# Side-chain replacements in a minibinder against a Paenibacillus NlpC/P60 family protein

Target, the NlpC/P60 family protein: MKKTLKASLIAATMMVTSAGVMGAFPHPTEAAASTSTATKIVSTAKTYIGKVKYKYSTRDPQHLTFDCSSFTEFVFAKQGIDLPWGSKAQAKVGTFVSKANLKPGDLVFFSVGTPGRIDHVGVYVGNNQFISNTKSSGVVINPMNSGYWKNRYITGRRV

Starting minibinder: MSEEFVEEVAEIVYKKVFGGEYLDKEKYEFRIYLNEEGGIAQVFAYEKGADEDNPLAYLNIHKIDDNKLIIDVYYENGTSEEIELFVEEQ

The predicted pose of the binder on its target:
Amino acid sequence: MKKTLKASLIAATMMVTSAGVMGAFPHPTEAAASTSTATKIVSTAKTYIGKVKYKYSTRDPQHLTFDCSSFTEFVFAKQGIDLPWGSKAQAKVGTFVSKANLKPGDLVFFSVGTPGRIDHVGVYVGNNQFISNTKSSGVVINPMNSGYWKNRYITGRRV
Amino acid sequence: MSEEFVEEVAEIVYKKVFGGEYLDKEKYEFRIYLNEEGGIAQVFAYEKGADEDNPLAYLNIHKIDDNKLIIDVYYENGTSEEIELFVEEQ
């Protein structure tokens, strides 16, 4: 049975994604709490740049060998946060965060081969950048708004 | 979300944001991807026959509840905007 779609736009939030424009306003209480845990997640992930081997379907902390989601699992576990293994499973954890509301420490999800399919996960680090374990480069920081990842972004999660 | 519903939403959003340019089926096509796991759909706008890596724009449609969608619009230049859309029937 066909249904007539009726839609009303009650509010539209226009976000210009130029770096720094909307991120200048602090929320002291939320920022302080989020900064402590989020700062540790981000700083921990950064300490593994150049030290991690990528291997598909692998979770081996003794040899620092992970896929994308087992790396995020490993990093979050150091802050007492248990993530499931698997980028699709991680995409269901916590609460949805729109692109405009991303904060450092949020999980970000992308496609790789098949458009629309969640195949990659990383940690947002601010300024339209994220850190993730990649097949080609290991743990690396990449832009979300240019290059390979620009047209692959799907969703974000705050745990 | 059904593909039919998602296409209707995309037509509304593309008409509002781009003035309806991408609705010309002689020149353009949508490629619709449904993510069953999270109430997420993506709608990419292409010139007909364009390479998969060269969309003109795309939407990330997130179903928040039965009547509320949050839609991120992504432009070719890497900028984006957020639209909140309320629907009466799905």
């Amino acid at each position: 049975m066909k249904k007539t779609l009726k839609a009303s736009l009650i509010a539209a939030t226009m976000m210009v994604t130029s770096a720094g424009v909307m991120g200048a306003f602090p929320h002291p209480t939320e920022a302080a709490a989020s900064t402590s845990t989020a700062t540790k997640i981000v700083s921990t992930a950064k300490t593994y740049i150049g030290k991690v081997k990528y291997k598909y379907s692998t979770r081996d902390p003794q040899h620092l060998t992970f896929d994308c989601s087992s790396f995020t699992e490993f990093v979050f576990a150091k802050q007492g946060i248990d993530l499931p293994w698997g980028s699709k499973a991680q995409a269901k954890v916590g609460t949805f965060v729109s692109k405009a509301n991303l904060k450092p420490g949020d999980l970000v999800f992308f496609s790789v081969g098949t458009p629309g399919r969640i195949d990659h996960v990383g940690v947002y680090v601010g300024n339209n950048q994220f850190i993730s374990n990649t097949k080609s480069s290991g743990v690396v920081i990449n832009p979300m708004n240019s290059g390979y990842w620009k047209n692959r972004y799907i969703t974000g999660r705050r745990v | 979300m059904s593909e039919e519903f998602v296409e209707e939403v995309a037509e509304i959003v593309y008409k509002k944001v781009f003035g309806g340019e991408y609705l010309d089926k002689e020149k353009y096509e949508f490629r619709i991807y449904l993510n069953e796991e999270g109430g997420i759909a993506q709608v990419f706008a292409y010139e007909k026959g364009a390479d998969e890596d060269n969309p003109l724009a795309y939407l990330n449609i997130h179903k928040i509840d039965d009547n509320k969608l949050i839609i991120d619009v992504y432009y070719e230049n890497g900028t984006s905007e957020e639209i909140e859309l309320f629907v009466e029937e799905q």

All structures and outcomes here are computed predictions, not measurements.

## The sheet and its edge strand

Step 1 makes His62Ile and Ile83Leu in the binder. Verdict: a large predicted loss. Ile62 still rests on target Phe96, but its hydrocarbon side chain cannot make histidine's hydrogen bonds to target Thr155 and the Ile154 backbone. Leu83 keeps target Leu9 and adds Ala11, while binder Glu8 leaves target Leu5. Either replacement could be responsible, and the start remains the parent sequence.

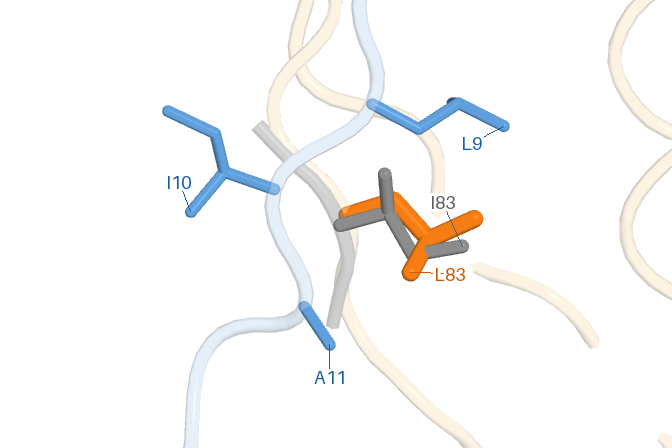
Ile83Leu beside target Leu9, Ile10 and Ala11, with the old side chain gray, the new one orange and target residues blue. Throughout, dashed lines are the polar contacts of just the one model drawn; only those that persist from model to model count as bonds in the text.

With Val9Thr, Glu37Gln and Ser80Phe in step 2, binding is expected to fall far below the parent's. Binder Glu37 lies against target Lys92, so neutralizing it may remove a charge attraction; the other two positions only graze the target. The variant has no reliable placement, so its contacts are unknown.

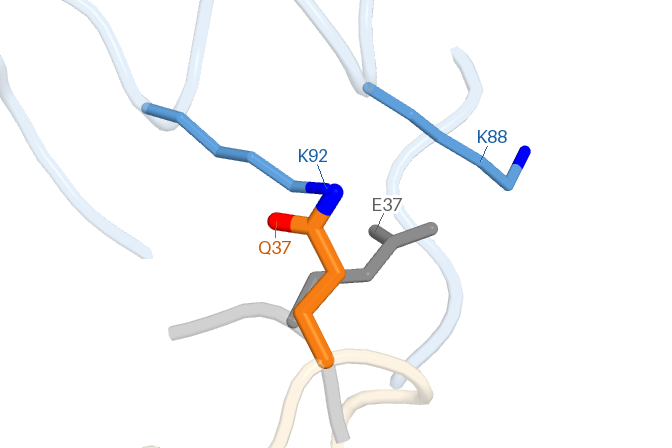
Glu37Gln near target Lys88 and Lys92, overlaid on the parent's pose.

The complex bearing Ser80Ile, Glu82Ile and Glu88Asp, step 3, is predicted to be much looser. Isoleucine cannot reproduce Glu82's hydrogen bond to target Ser98, whereas Glu88 pairs with target Lys6 through backbone atoms that aspartate shares. Without a dependable structure, the cause stays open.

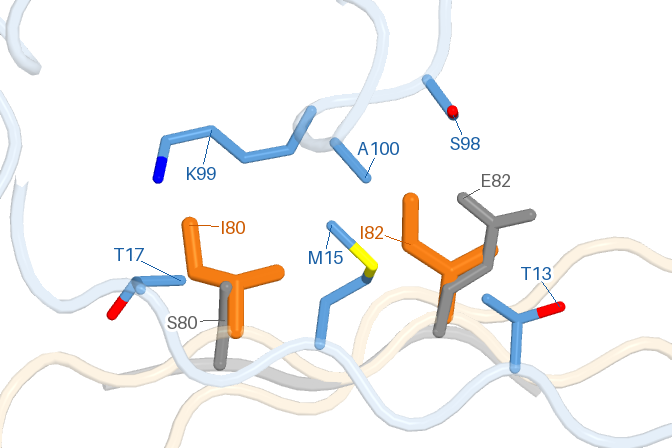
Glu82Ile and Ser80Ile on the parent's pose, near target Met15, Ser98 and Lys99.

Step 4 tries Asn35Leu, Asp65Ala and Glu82Pro. Verdict: a predicted gain. Where Asn35 only brushes target Gly116 and Ile118, leucine settles against both and reaches Ile154, plausibly burying more nonpolar surface. Pro82 trades the hydrogen bond to target Ser98 for simple contact, and position 65 has no lasting partner either way. Binder Phe44 also gains target Pro115, and binder Asp72 gains target Ser98. The credit cannot be divided, and all three replacements enter the parent sequence.

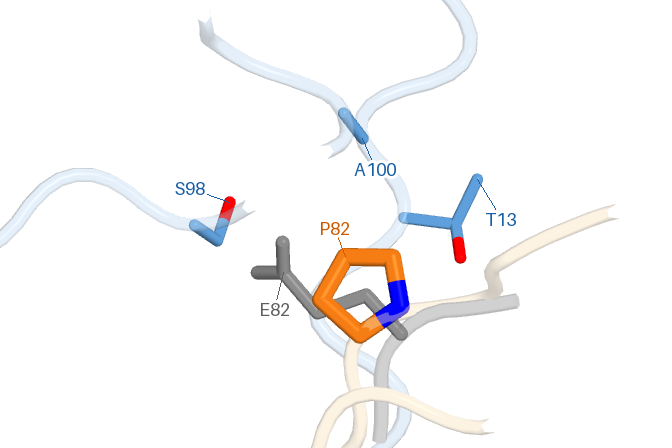
Glu82Pro beside target Thr13, Ser98 and Ala100.

Once step 5 adds Asp72Leu, Gly78Glu and Ser80Thr, binding is expected to drop sharply from this new parent. Only Asp72 has steady contacts beforehand, touching target Ser98 and hydrogen bonding to the Lys99 backbone. Leucine cannot accept that bond, a possible cause, though the variant's pose is too uncertain to check.

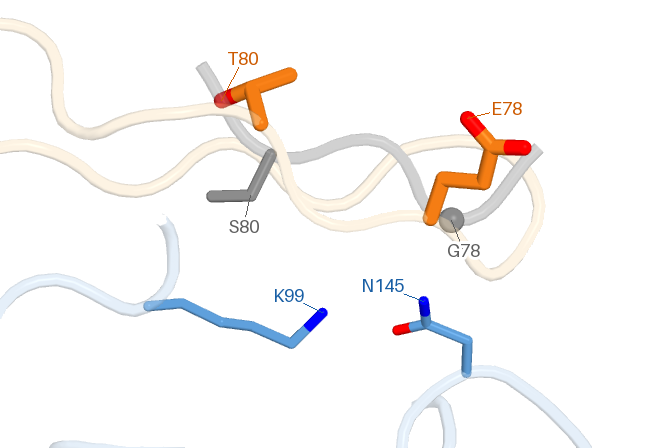
Gly78Glu and Ser80Thr overlaid on the parent's pose, with target Lys99 and Asn145.

## Contacts with the target's loops and N-terminal strand

In step 6, the complex with Tyr33Phe and Phe44His is modelled as far weaker. Phe33 keeps tyrosine's contacts with target Pro115 and Gly116, but the smaller, more polar His44 lets go of that proline. Binder Asp53 also loses its salt bridge to target Arg152. These losses seem to outweigh new contacts with target Thr155 and Thr17.

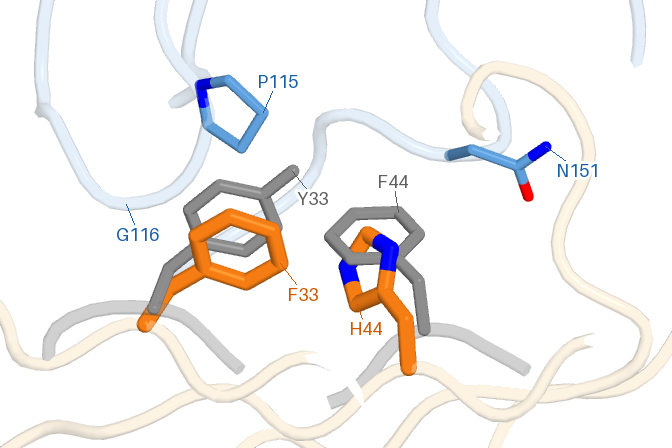
Tyr33Phe and Phe44His around target Pro115, Gly116 and Asn151.

Step 7 combines His62Leu, Leu85Tyr and Gln90Ser. Verdict: a large predicted loss. In the parent, His62 engages target Phe96, Ile154 and Thr155, Leu85 meets target Leu9, and Gln90 lies against target Thr4 and Lys6. Three contact sites change at once, and no trustworthy pose shows which matters.

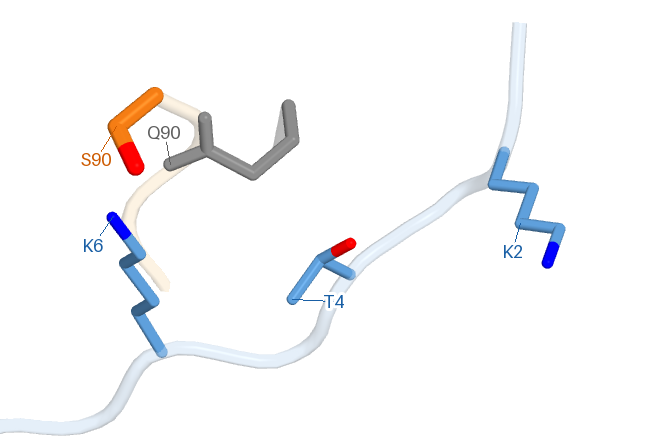
Gln90Ser placed on the parent's pose, near target Lys2, Thr4 and Lys6.

With Gln42Met and Glu84Ile in step 8, binding is expected to decrease. Gln42's amide hydrogen bonds to the backbone of target Gly116 and Tyr153; methionine keeps only the contact with target Ile154. Position 84 gives up target Ala12 and its backbone pairing with Ile10, touching Met15 instead. The binder shifts and sheds contacts with target Ser8 and Leu9, so both sites may contribute.

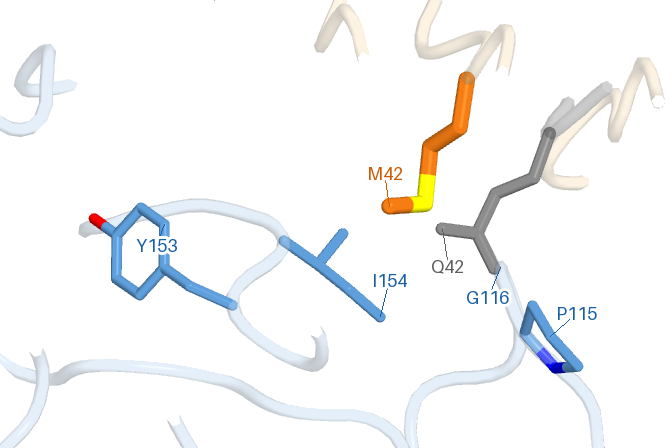
Gln42Met among target Pro115, Gly116, Tyr153 and Ile154.

The complex carrying Leu35Phe, Pro55Tyr and Tyr58Leu, step 9, is predicted to be much less stable. Phe35 adds target Arg117, and Tyr55 adds a hydrogen bond to target Asn151. Leu58, however, loses tyrosine's contact with that asparagine and its bonds to the backbone of target Lys150 and Tyr153. Binder Gln42, Asp53 and Tyr74 each lose an interaction too, suggesting a disrupted polar network.

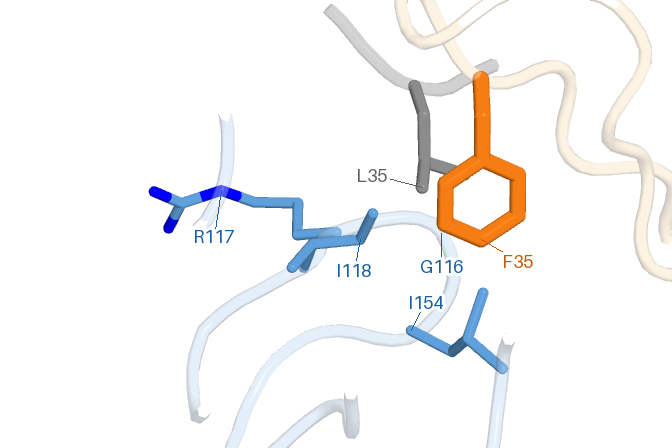
Leu35Phe against target Gly116, Arg117, Ile118 and Ile154.

Step 10 makes Tyr74His, Pro82Lys and Ile83Pro. Verdict: about level in predicted binding. His74 keeps target Lys99 but drops Tyr153, position 82 moves from target Ser98 to Ala100, and Pro83 still touches target Leu9. The changes may be minor or may cancel, and the parent stays.

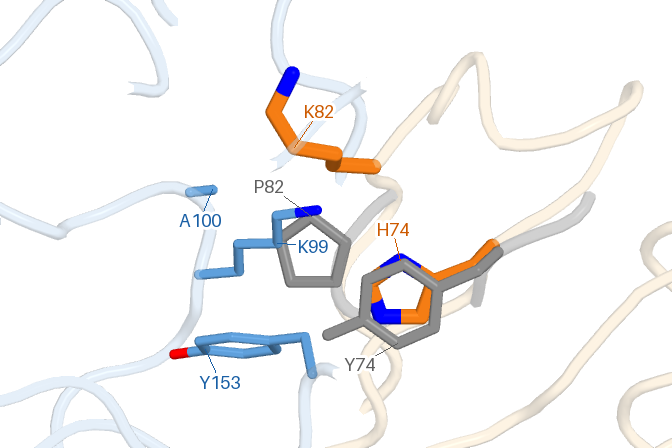
Pro82Lys and Tyr74His near target Lys99, Ala100 and Tyr153, with the parent overlaid on the new pose.

Once Glu36Ile, Gln42Phe and His62Glu are introduced in step 11, binding is expected to fall steeply. Glu36 only skims target Lys88. Phenylalanine cannot make Gln42's hydrogen bonds, and Glu62 would put a charge where histidine's ring meets target Phe96. Both are plausible costs, but the variant cannot be placed reliably.

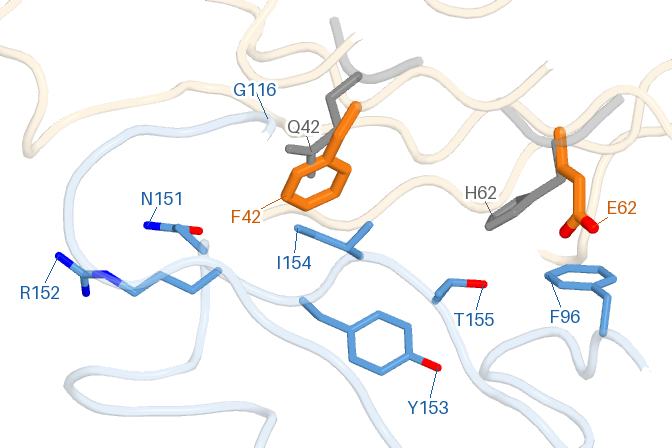
Gln42Phe and His62Glu on the parent's pose, near target Phe96, Gly116, Tyr153 and Thr155.

In step 12, the complex with Tyr33Trp and Leu35Arg is predicted to be far looser. The parent residues cover target Pro115, Gly116, Ile118 and Ile154. Tryptophan may crowd this largely nonpolar patch, and arginine brings charge to it, though no convincing pose supports either idea.

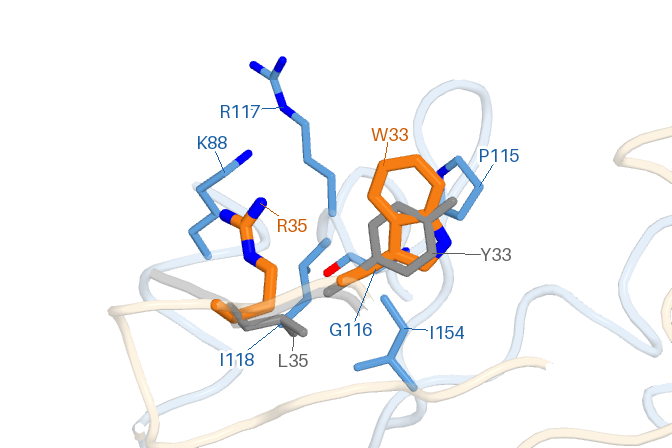
Leu35Arg and Tyr33Trp overlaid on the parent's pose, by target Pro115, Gly116, Ile118 and Ile154.

## The binder's C-terminal strand and the adjoining sheet

Step 13 tries Ile40Tyr, Glu84Ile and Leu85Phe. Verdict: a large predicted loss. Tyr40 keeps target Thr155 and adds a hydrogen bond to Arg157, while binder Glu88 gains a salt bridge to target Lys6. Ile84 touches target Ile10 without the former backbone bond, and position 85 leaves target Leu9 for Lys6 and Ala7. These mixed changes do not readily explain the result.

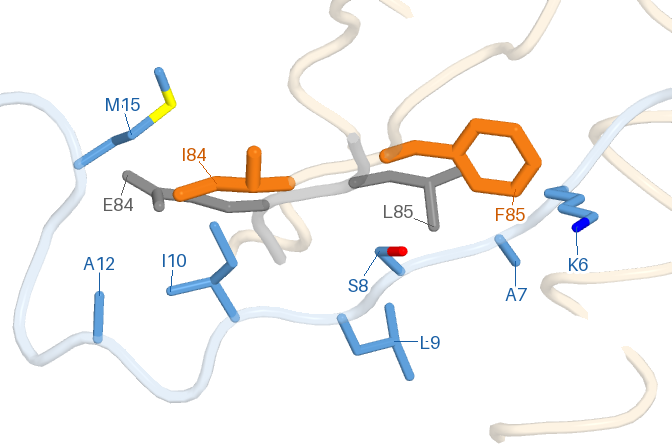
Glu84Ile and Leu85Phe along target Lys6 through Ile10.

With Tyr33Gln, Asp72His and Glu84Arg in step 14, binding is expected to weaken greatly. The binder docks differently: the three positions abandon their old partners, with Gln33 just reaching target Gln129, His72 bonding to target Ser137, and Arg84 to the backbone of target Ser136. The new bonds apparently do not compensate.

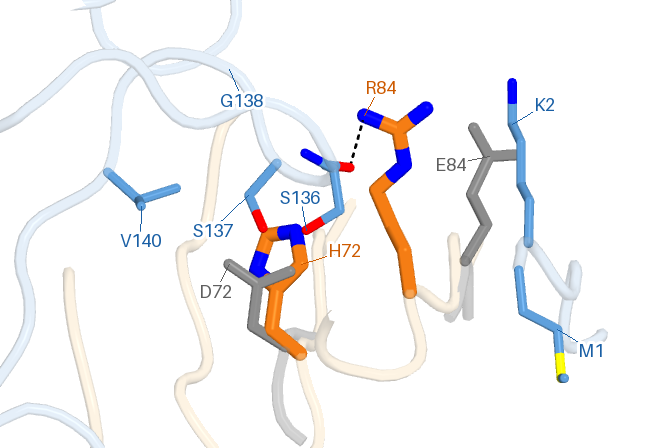
Glu84Arg and Asp72His near target Ser136 and Ser137, with the parent overlaid on the new pose.

The complex bearing Asp72Glu and Glu84Ala, step 15, is predicted to be tighter. Glu72 preserves the contact with target Ser98 and the bond to the Lys99 backbone, perhaps more comfortably with its extra methylene. Ala84 rests against target Ile10 instead of pairing with its backbone. Binder His62 loses both hydrogen bonds and leans on target Thr155, so those bonds appear dispensable. The contacts give no clear cause for the gain; both replacements are carried forward.

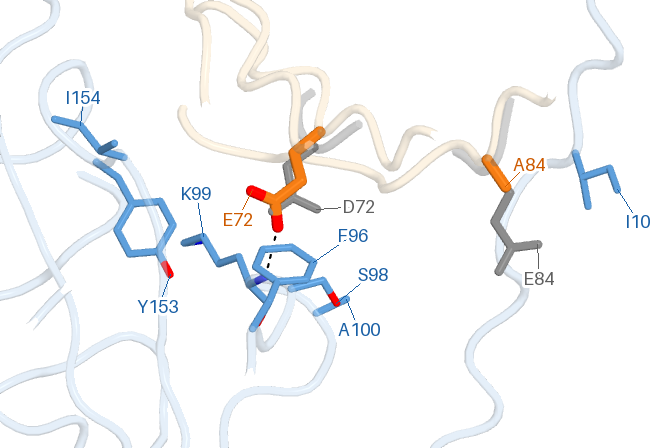
Asp72Glu and Glu84Ala with target Ile10, Ser98 and Lys99.

Step 16 makes Pro55Arg, Phe86His and Gln90Gly. Verdict: a large predicted loss. Arg55 adds a bond to the backbone of target Asn151, His86 keeps target Ile10 and pairs with the Ser8 backbone, and position 90 stays marginal. However, binder Gln42 and Tyr58 lose their bonds to target Tyr153 and Lys150, respectively, which may cost more.

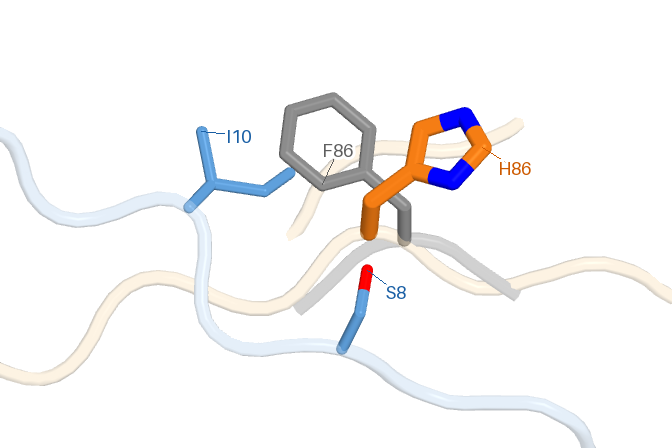
Phe86His beside target Ser8 and Ile10.

## The interface as a whole

The best design carries Asn35Leu, Asp65Ala, Asp72Glu, Glu82Pro and Glu84Ala, and is predicted to bind far better than the start.

Final sequence: MSEEFVEEVAEIVYKKVFGGEYLDKEKYEFRIYLLEEGGIAQVFAYEKGADEDNPLAYLNIHKIADNKLIIEVYYENGTSEPIALFVEEQ

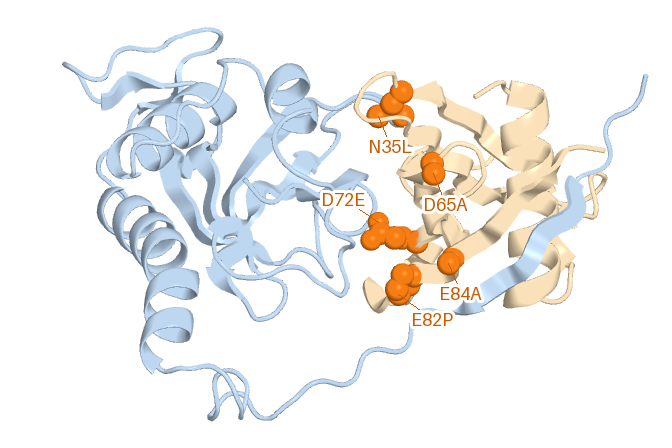
The final complex, with the target pale blue, the binder pale orange and the replaced side chains as orange spheres.

The predictions favor a binder sheet whose polar side chains reach the target's backbone: Gln42, Tyr58 and Asn60 around target Gly116 and Lys150 to Ile154, and a carboxylate at position 72 for target Lys99. Binder Asp53 supplies the charge partner for target Arg152.

Around these, they favor close packing: Tyr33, Leu35 and Phe44 over target Pro115 to Ile118; His62, Ile64 and Ile70 on target Phe96; and nonpolar residues at 83 to 86 along target Ala7 to Ile10.

They argue against nonpolar replacements at binder positions 42, 58 and 72, against replacing His62, and against bulkier residues at 35, 55 and 85. Since every step changes several residues, each warning is tentative, but added contacts repeatedly fail to improve predicted binding when existing bonds to the target's loops are lost.